# Designing a nanobody against a phage tail assembly protein

The target is a phage tail assembly protein from *Acetobacter orientalis*.

Target sequence: MNSEATVADDLPPTLTIELDPPIEVKGGATYSELNLSEPLSGQVLNAEKHLKGNFGAAELRLYALTLVSQNSGVPMNVLRDYCPIGTLNRAANYLQRFIEAGQGTGAS

Starting nanobody, numbered sequentially along the chain: QVQLQESGGGLVQAGGSLRLSCAASGQTKRILAMGWFRQAPGKEREFVALIIWSNGRTYYADSVQGRFTISRDNAETTVYLQMNSLKPEDTAVYYCAAIVTDRGNFFDPRTYWGQGTQVTVSS

Co-folded model of the target and the binder:
Amino acid sequence: MNSEATVADDLPPTLTIELDPPIEVKGGATYSELNLSEPLSGQVLNAEKHLKGNFGAAELRLYALTLVSQNSGVPMNVLRDYCPIGTLNRAANYLQRFIEAGQGTGAS
Amino acid sequence: QVQLQESGGGLVQAGGSLRLSCAASGQTKRILAMGWFRQAPGKEREFVALIIWSNGRTYYADSVQGRFTISRDNAETTVYLQMNSLKPEDTAVYYCAAIVTDRGNFFDPRTYWGQGTQVTVSS
Repeated sequence: MNSEATVADDLPPTLTIELDPPIEVKGGATYSELNLSEPLSGQVLNAEKHLKGNFGAAELRLYALTLVSQNSGVPMNVLRDYCPIGTLNRAANYLQRFIEAGQGTGAS
Repeated sequence: QVQLQESGGGLVQAGGSLRLSCAASGQTKRILAMGWFRQAPGKEREFVALIIWSNGRTYYADSVQGRFTISRDNAETTVYLQMNSLKPEDTAVYYCAAIVTDRGNFFDPRTYWGQGTQVTVSS
């Protein structure tokens, strides 16, 4: 059967990024992967709020961390303190592609 | 590389209005957001307003909420700041800024700033 799925097929609908080695938080959980999917509107909204400070690297890092944390379910502090920056960048780019693909034509 | 050019500053009496413009040129394809910041003499630069490029959503500092409106011209990569009900404490140099993500690197973005335009609100 075919749904008339016209969802952007240039992006996989989910992405799992393995964490190798897994992140082991002392006295807490172990995280072996990031499970990502199209961001929810509220996740995007929460990430955008970090840009209300200064327009700098710190603010954009908080934008990306918030987006990845909310989408993957991995806590912000775990990503910030334990996740390799290359892995975070890969996750953020995947999520941002949905956001950019949903960008309107600029009609106002 | 993005260049930003502000215009529209000047002297205005309290209660008056000004409209600032900021035109972006150069490599503007990856703009995440554009916004306005201001710096009064002897003070740190502070956030005023921003607009998210992908969806047009706007955010404001509490001190200007309800008085200032940021907007954009989609065709020209230009943002505007309509400033109404101006107060002497709004006196500052106003800077346009754009934050741009290089392809594939959210953790090393580029931030571009204009040269600033003076807004002076007399009592």

All structures and binding outcomes here are computed predictions, with no laboratory measurements behind them.

## 1. I52->K/R57->L

Both mutations lie in the binder's CDR2. I52 rests against target E48, while R57 forms a salt bridge with that glutamate and touches target L45.

The mutant ranks far worse than the starting design, which remains the parent sequence. No reliable complex is predicted. Disturbing the contacts around target E48 is a plausible cause, but neither mutation can be singled out.

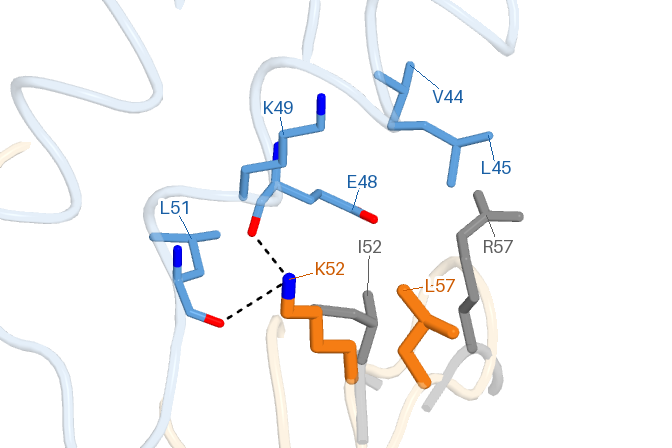
I52->K/R57->L near target L45 and E48, with old side chains in gray, new ones in orange and target residues in blue. Each close-up shows one of several predicted models, with close polar atoms joined by dashes; some don't hold up in repeat predictions, and the text doesn't count them.

## 2. D108->G

Binder D108, in CDR3, has no consistent contact with the target. Glycine removes its side chain and negative charge.

Predicted affinity rises, and D108->G joins the parent sequence. G108 has no consistent contact either, although binder R30 now packs against its salt-bridge partner, target E100. The contacts do not readily explain the gain; glycine may let the loop settle more comfortably.

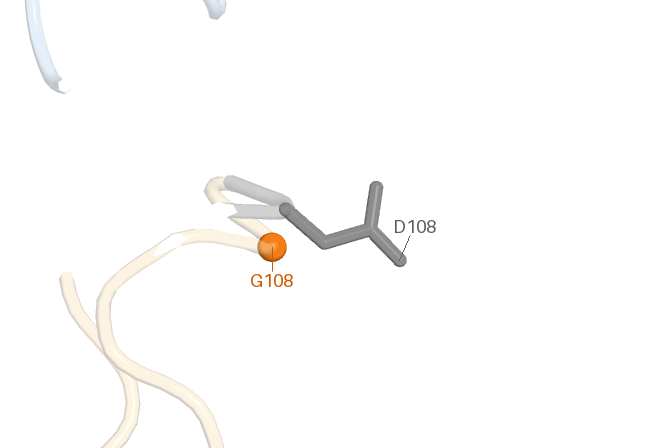
D108->G, with no target residue near enough to be drawn.

## 3. F106->A

In CDR3, binder F106 sits among target L60, Y63, A64, N89, A92, N93 and Q96, and its backbone hydrogen-bonds to N89. Alanine trims the side chain to a methyl group.

This mutation is expected to reduce affinity sharply. The binder can no longer be placed with confidence, suggesting that the ring anchors it in a pocket between target helices.

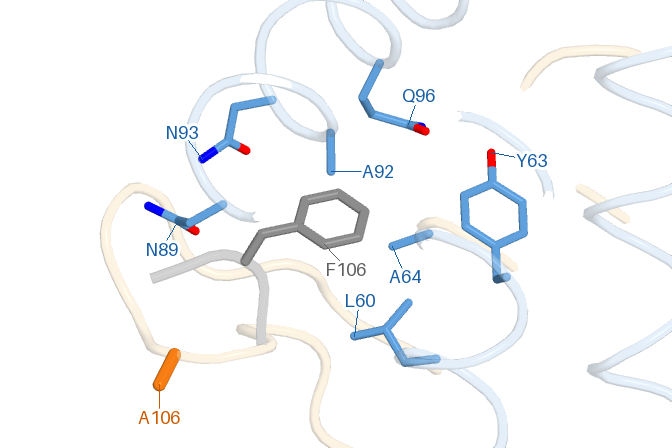
F106->A laid onto the parent's pose, amid target L60, Y63, A64, A92 and Q96.

## 4. S54->P/A97->M

Binder S54, in CDR2, touches target I99 and Q103. Binder A97, at the base of CDR3, lies against target F55.

The result is a much poorer predicted binder. P54 retains only target I99, M97 has no stable contact, and binder T111 loses its hydrogen bond to the backbone of target F55. Methionine may be too large here, or proline may distort CDR2.

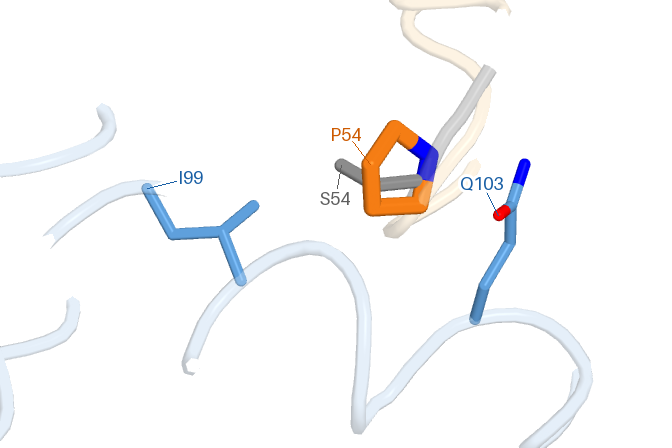
S54->P beside target I99 and Q103.

## 5. F107->Y

This mutation adds a hydroxyl to binder F107, a CDR3 residue packed against target R61, A64, I85, L88 and N89.

Predicted affinity falls. Tyrosine keeps these neighbors except target A64. The largely nonpolar site probably offers too little compensation for taking a hydroxyl out of water.

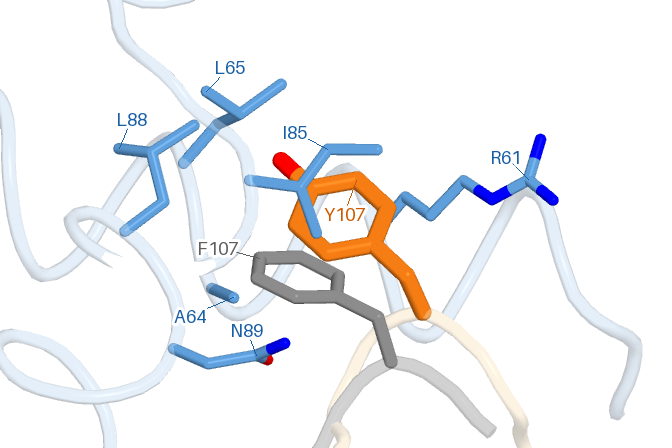
F107->Y among target R61, A64, I85, L88 and N89.

## 6. I52->Y/F107->E

Binder I52, next to target E48, becomes a larger aromatic residue. Binder F107, lying against target R61, I85 and L88, becomes acidic.

The pair ranks far worse than the parent sequence and yields no dependable binding geometry. Placing a carboxylate among hydrophobic side chains is likely costly, even with an arginine nearby, though crowding at binder position 52 could also contribute.

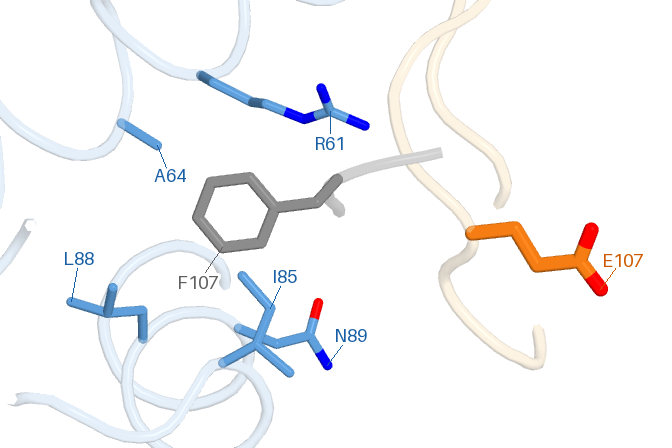
F107->E laid onto the parent's pose, near target R61, I85 and L88.

## 7. N105->S/F106->I

In CDR3, binder N105 only grazes target N89, while its neighbor F106 fills the pocket bordered by target L60, Y63 and A92.

Predicted affinity drops steeply. S105 gains a hydrogen bond to target N89, but I106 reaches only target Y63, A92 and Q96 and loses the backbone bond to N89. A side chain branched close to the backbone may fit this pocket badly, although the serine's effect is not isolated.

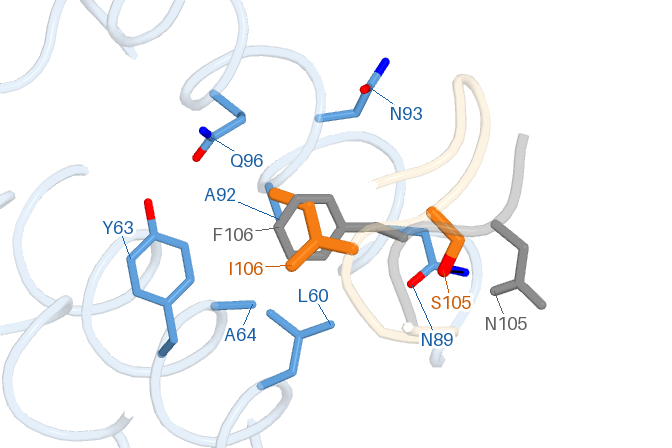
N105->S/F106->I with target L60, Y63, N89, A92 and Q96.

## 8. R57->Y

Binder R57 packs against target L45 and E48 and pairs with the charge of E48. Tyrosine puts a neutral ring in its place.

This mutation alone makes a much poorer predicted binder, with no well-defined complex. A bulky, rigid ring may be unable to present a hydrogen-bond donor where the glutamate can use it.

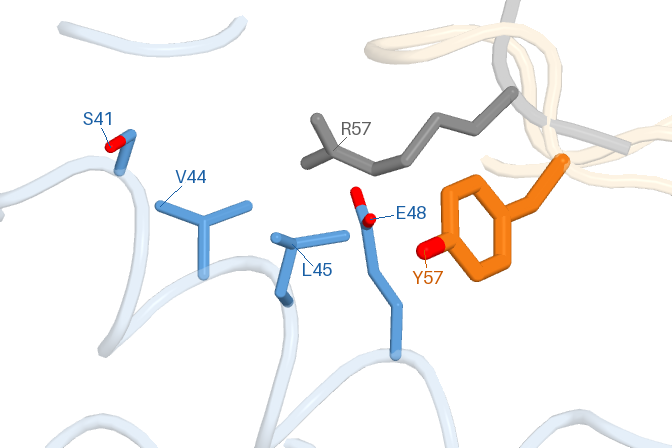
R57->Y near target S41, V44, L45 and E48.

## 9. A33->M/F106->K

Binder A33, in CDR1, touches target F55. It grows to methionine, while lysine replaces binder F106 in the pocket beside target Y63 and A92.

The mutant ranks worse. M33 touches target L51 and F55, whereas K106 keeps only the backbone bond to target N89. The binder shifts, and its K29 makes backbone hydrogen bonds with target A101 and G102. These new contacts may partly offset the lost pocket packing.

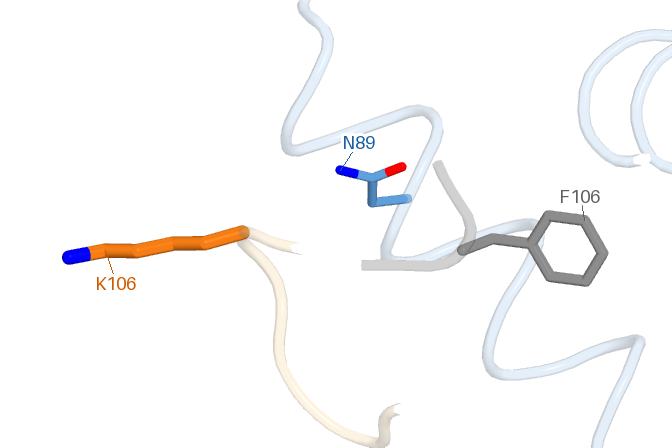
F106->K near target N89, with the parent binder laid onto the new pose.

## 10. F106->M

Methionine offers a flexible, unbranched substitute for binder F106, which spans the space from target L60 and A64 to A92 and Q96.

The substitution is expected to reduce affinity. M106 retains target Y63, A92, N93 and Q96 and the backbone bond to N89, but loses L60 and A64. It seems to fill only part of the space that the ring occupies.

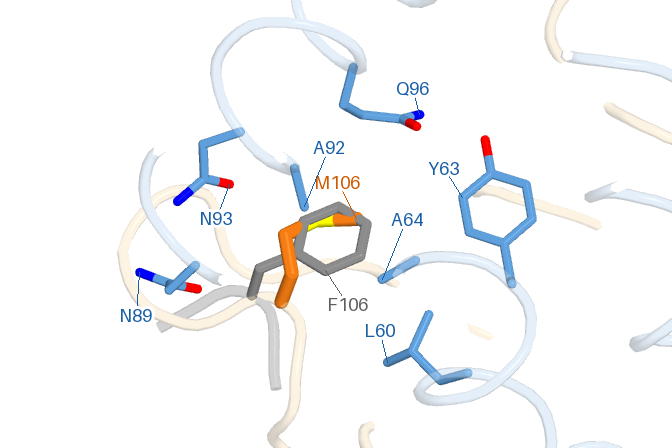
F106->M among target L60, Y63, A64, A92, N93 and Q96.

## 11. F106->V

Here binder F106, seated against target L60, Y63 and A92, gives way to a short, branched side chain.

Predicted affinity falls far below that of the parent sequence. V106 merely brushes target N89. Hydrophobicity alone appears insufficient, and the pocket probably also needs the reach and flat shape of phenylalanine.

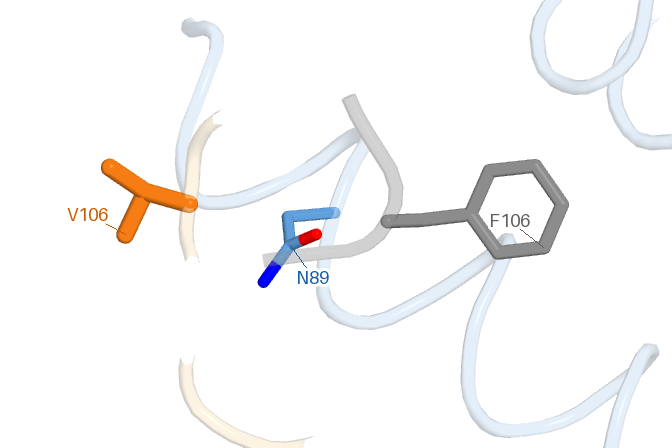
F106->V beside target N89, with the parent binder laid onto the new pose.

## 12. Y59->M/V100->T

Binder Y59, in CDR2, hydrogen-bonds to target E48 and lies along E48, K49 and K52. Binder V100, in CDR3, has only marginal contact with target L60.

This is a poorer predicted binder. M59 still touches target E48 and K52 but lacks the hydrogen bond and the K49 contact, while T100 stays peripheral. Loss of the tyrosine is the likelier cause, though the pairing leaves this unproven.

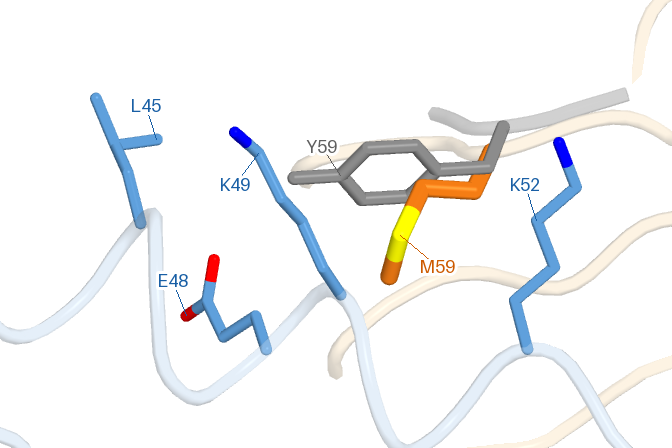
Y59->M alongside target E48, K49 and K52.

## 13. L32->F/R103->S

Binder L32, in CDR1, contacts target L51 and Y63. Binder R103, in CDR3, bonds through its backbone to target N93 and lies near the similarly charged target R97.

Together the mutations are expected to enhance affinity, and both enter the parent sequence. F32 keeps the leucine's partners and adds target L60. S103 has no persistent contact, and the salt bridge from binder R30 to target E100 disappears. Fuller hydrophobic packing, relief of charge repulsion, or both could explain the gain.

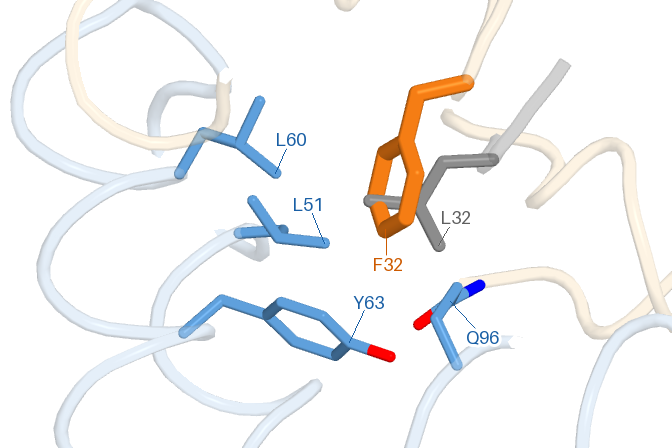
L32->F with target L51, L60, Y63 and Q96.

## 14. F32->Y/R57->G

Binder F32, against target L51, L60 and Y63, acquires a hydroxyl. Binder R57 loses the side chain that meets target L45 and E48.

The mutant ranks far worse, and its position on the target is uncertain. Glycine offers the glutamate no side-chain partner, and the hydroxyl may suit the nonpolar patch poorly; either could be responsible.

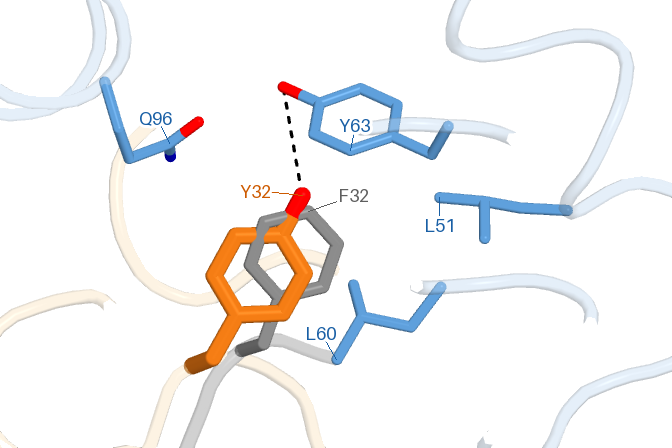
F32->Y near target L51, L60, Y63 and Q96.

## 15. P109->F

Binder P109, in CDR3, rests on target A57 and L60. Phenylalanine is larger and leaves the backbone freer.

A large fall in predicted affinity follows. F109 keeps both contacts and adds target G56, but packing is lost elsewhere, including between binder R57 and target E48. The local contacts do not explain the penalty; proline may be holding the loop in a useful shape.

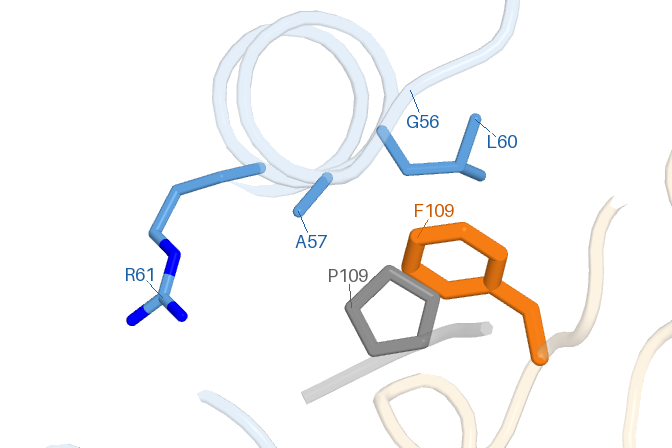
P109->F beside target G56, A57, L60 and R61.

## 16. R57->N/I99->L

Binder R57, the salt-bridge partner of target E48, becomes a short, neutral amide. Binder I99, in CDR3 against target F55, G56 and L60, becomes its isomer leucine.

Predicted affinity is essentially unchanged, and the parent sequence is retained. L99 keeps the same partners. N57 gives up target L45 but touches and hydrogen-bonds to E48, suggesting that a well-placed neutral donor can stand in for the charge.

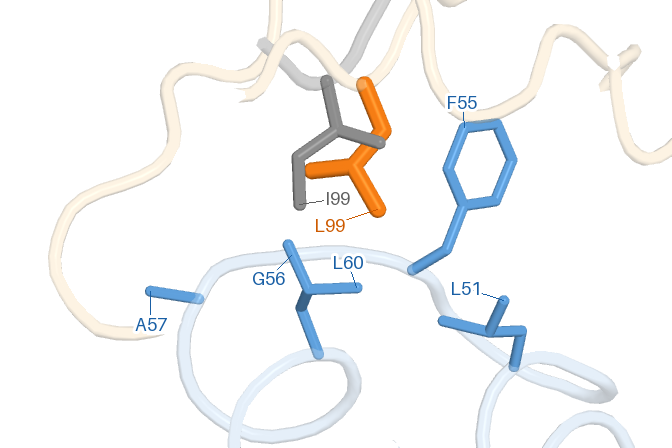
I99->L near target F55, G56 and L60.

## 17. R57->P/G104->W

Proline replaces binder R57 beside target L45 and E48. Tryptophan replaces binder G104, whose backbone links CDR3 to target N89 and N93 through hydrogen bonds.

The combination is expected to reduce affinity greatly, and no convincing complex emerges. Proline cannot donate a hydrogen bond to the glutamate, and tryptophan may obstruct the close approach of CDR3. Their separate effects are unknown.

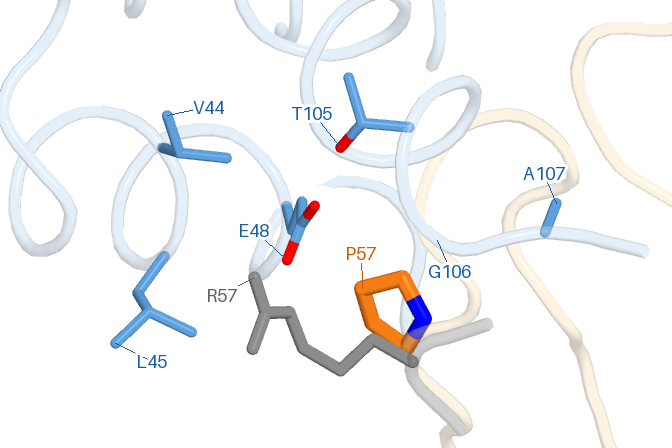
R57->P near target V44, L45 and E48.

## 18. M34->L/Y59->S

Binder M34, in CDR1, just reaches target F55. Binder Y59 hydrogen-bonds to target E48 and packs against E48 and K52.

The mutant is a far poorer predicted binder. L34 makes no lasting contact, S59 only skims target L51, K52 and G53, and binder framework residues F37 and F47 lose target F55. Serine is probably too short to deliver its hydroxyl to the glutamate, although M34->L may also disturb the packing.

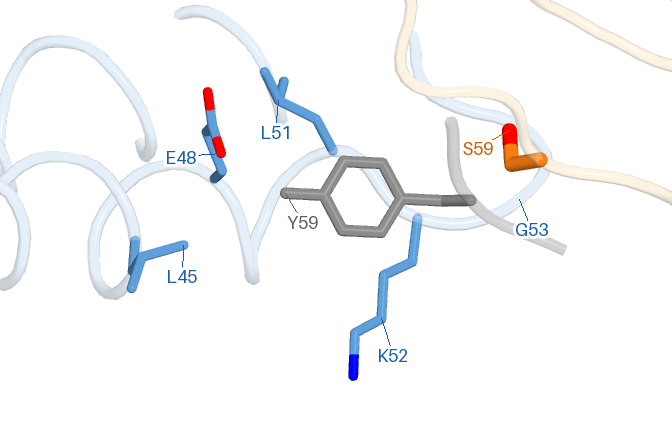
Y59->S with target E48, L51, K52 and G53.

## 19. N55->T/R57->N

Both CDR2 residues face target E48: binder N55 through a hydrogen bond, and binder R57 through packing and a salt bridge.

The mutant ranks better, and both mutations are carried forward. T55 and N57 each hydrogen-bond to target E48 and pack against it, and binder T111 gains a bond to the backbone of target F55. Because R57->N makes little difference alongside I99->L, threonine's added packing may supply the benefit, but N55->T is not tested alone.

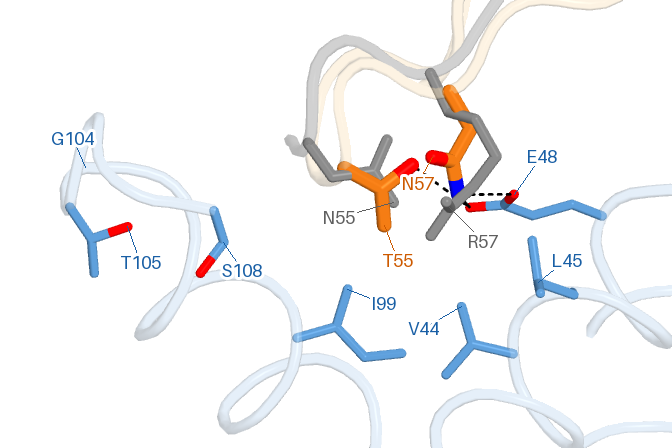
N55->T/R57->N near target V44, L45, E48 and I99.

## What the target favors

The best design overall is mutant 19, which carries L32->F/N55->T/R57->N/R103->S/D108->G. It ranks far better than the starting nanobody, and its interface is predicted with confidence.

Final sequence: QVQLQESGGGLVQAGGSLRLSCAASGQTKRIFAMGWFRQAPGKEREFVALIIWSTGNTYYADSVQGRFTISRDNAETTVYLQMNSLKPEDTAVYYCAAIVTDSGNFFGPRTYWGQGTQVTVSS

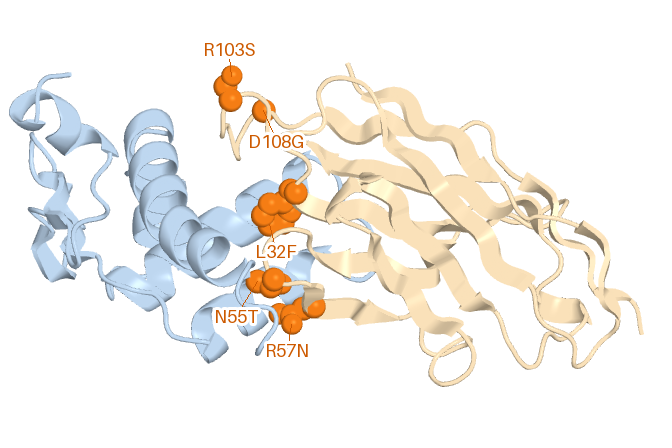
The final complex, with the target in pale blue, the binder in pale orange and side chains that differ from the start as orange spheres.

The predictions favor phenylalanines against the target's nonpolar helical surface. Binder F106 occupies the pocket around target L60, Y63, A64 and A92, and every mutant replacing it ranks worse. Binder F107 covers target I85 and L88, where even an added hydroxyl is disfavored. Binder F32, introduced together with R103->S, spans target L51, L60 and Y63.

Around target E48, the predictions favor well-placed hydrogen-bond donors, supplied by binder T55, N57 and Y59, with I52 packed alongside. A positive charge at binder position 57 appears optional, but mutants with leucine, tyrosine, glycine or proline there rank far worse, with only tyrosine tested alone.

Target F55 is met by nonpolar binder residues F37, A97 and I99, and its backbone by binder T111. Elsewhere in CDR3, the predictions favor glycine at 108 and proline at 109. Paired mutations suggest, less firmly, keeping binder positions 97 and 104 small and avoiding a positive charge near target R97. The changes to avoid are those that shrink the aromatic anchors, make them polar, or deprive target E48 of its hydrogen-bond partners.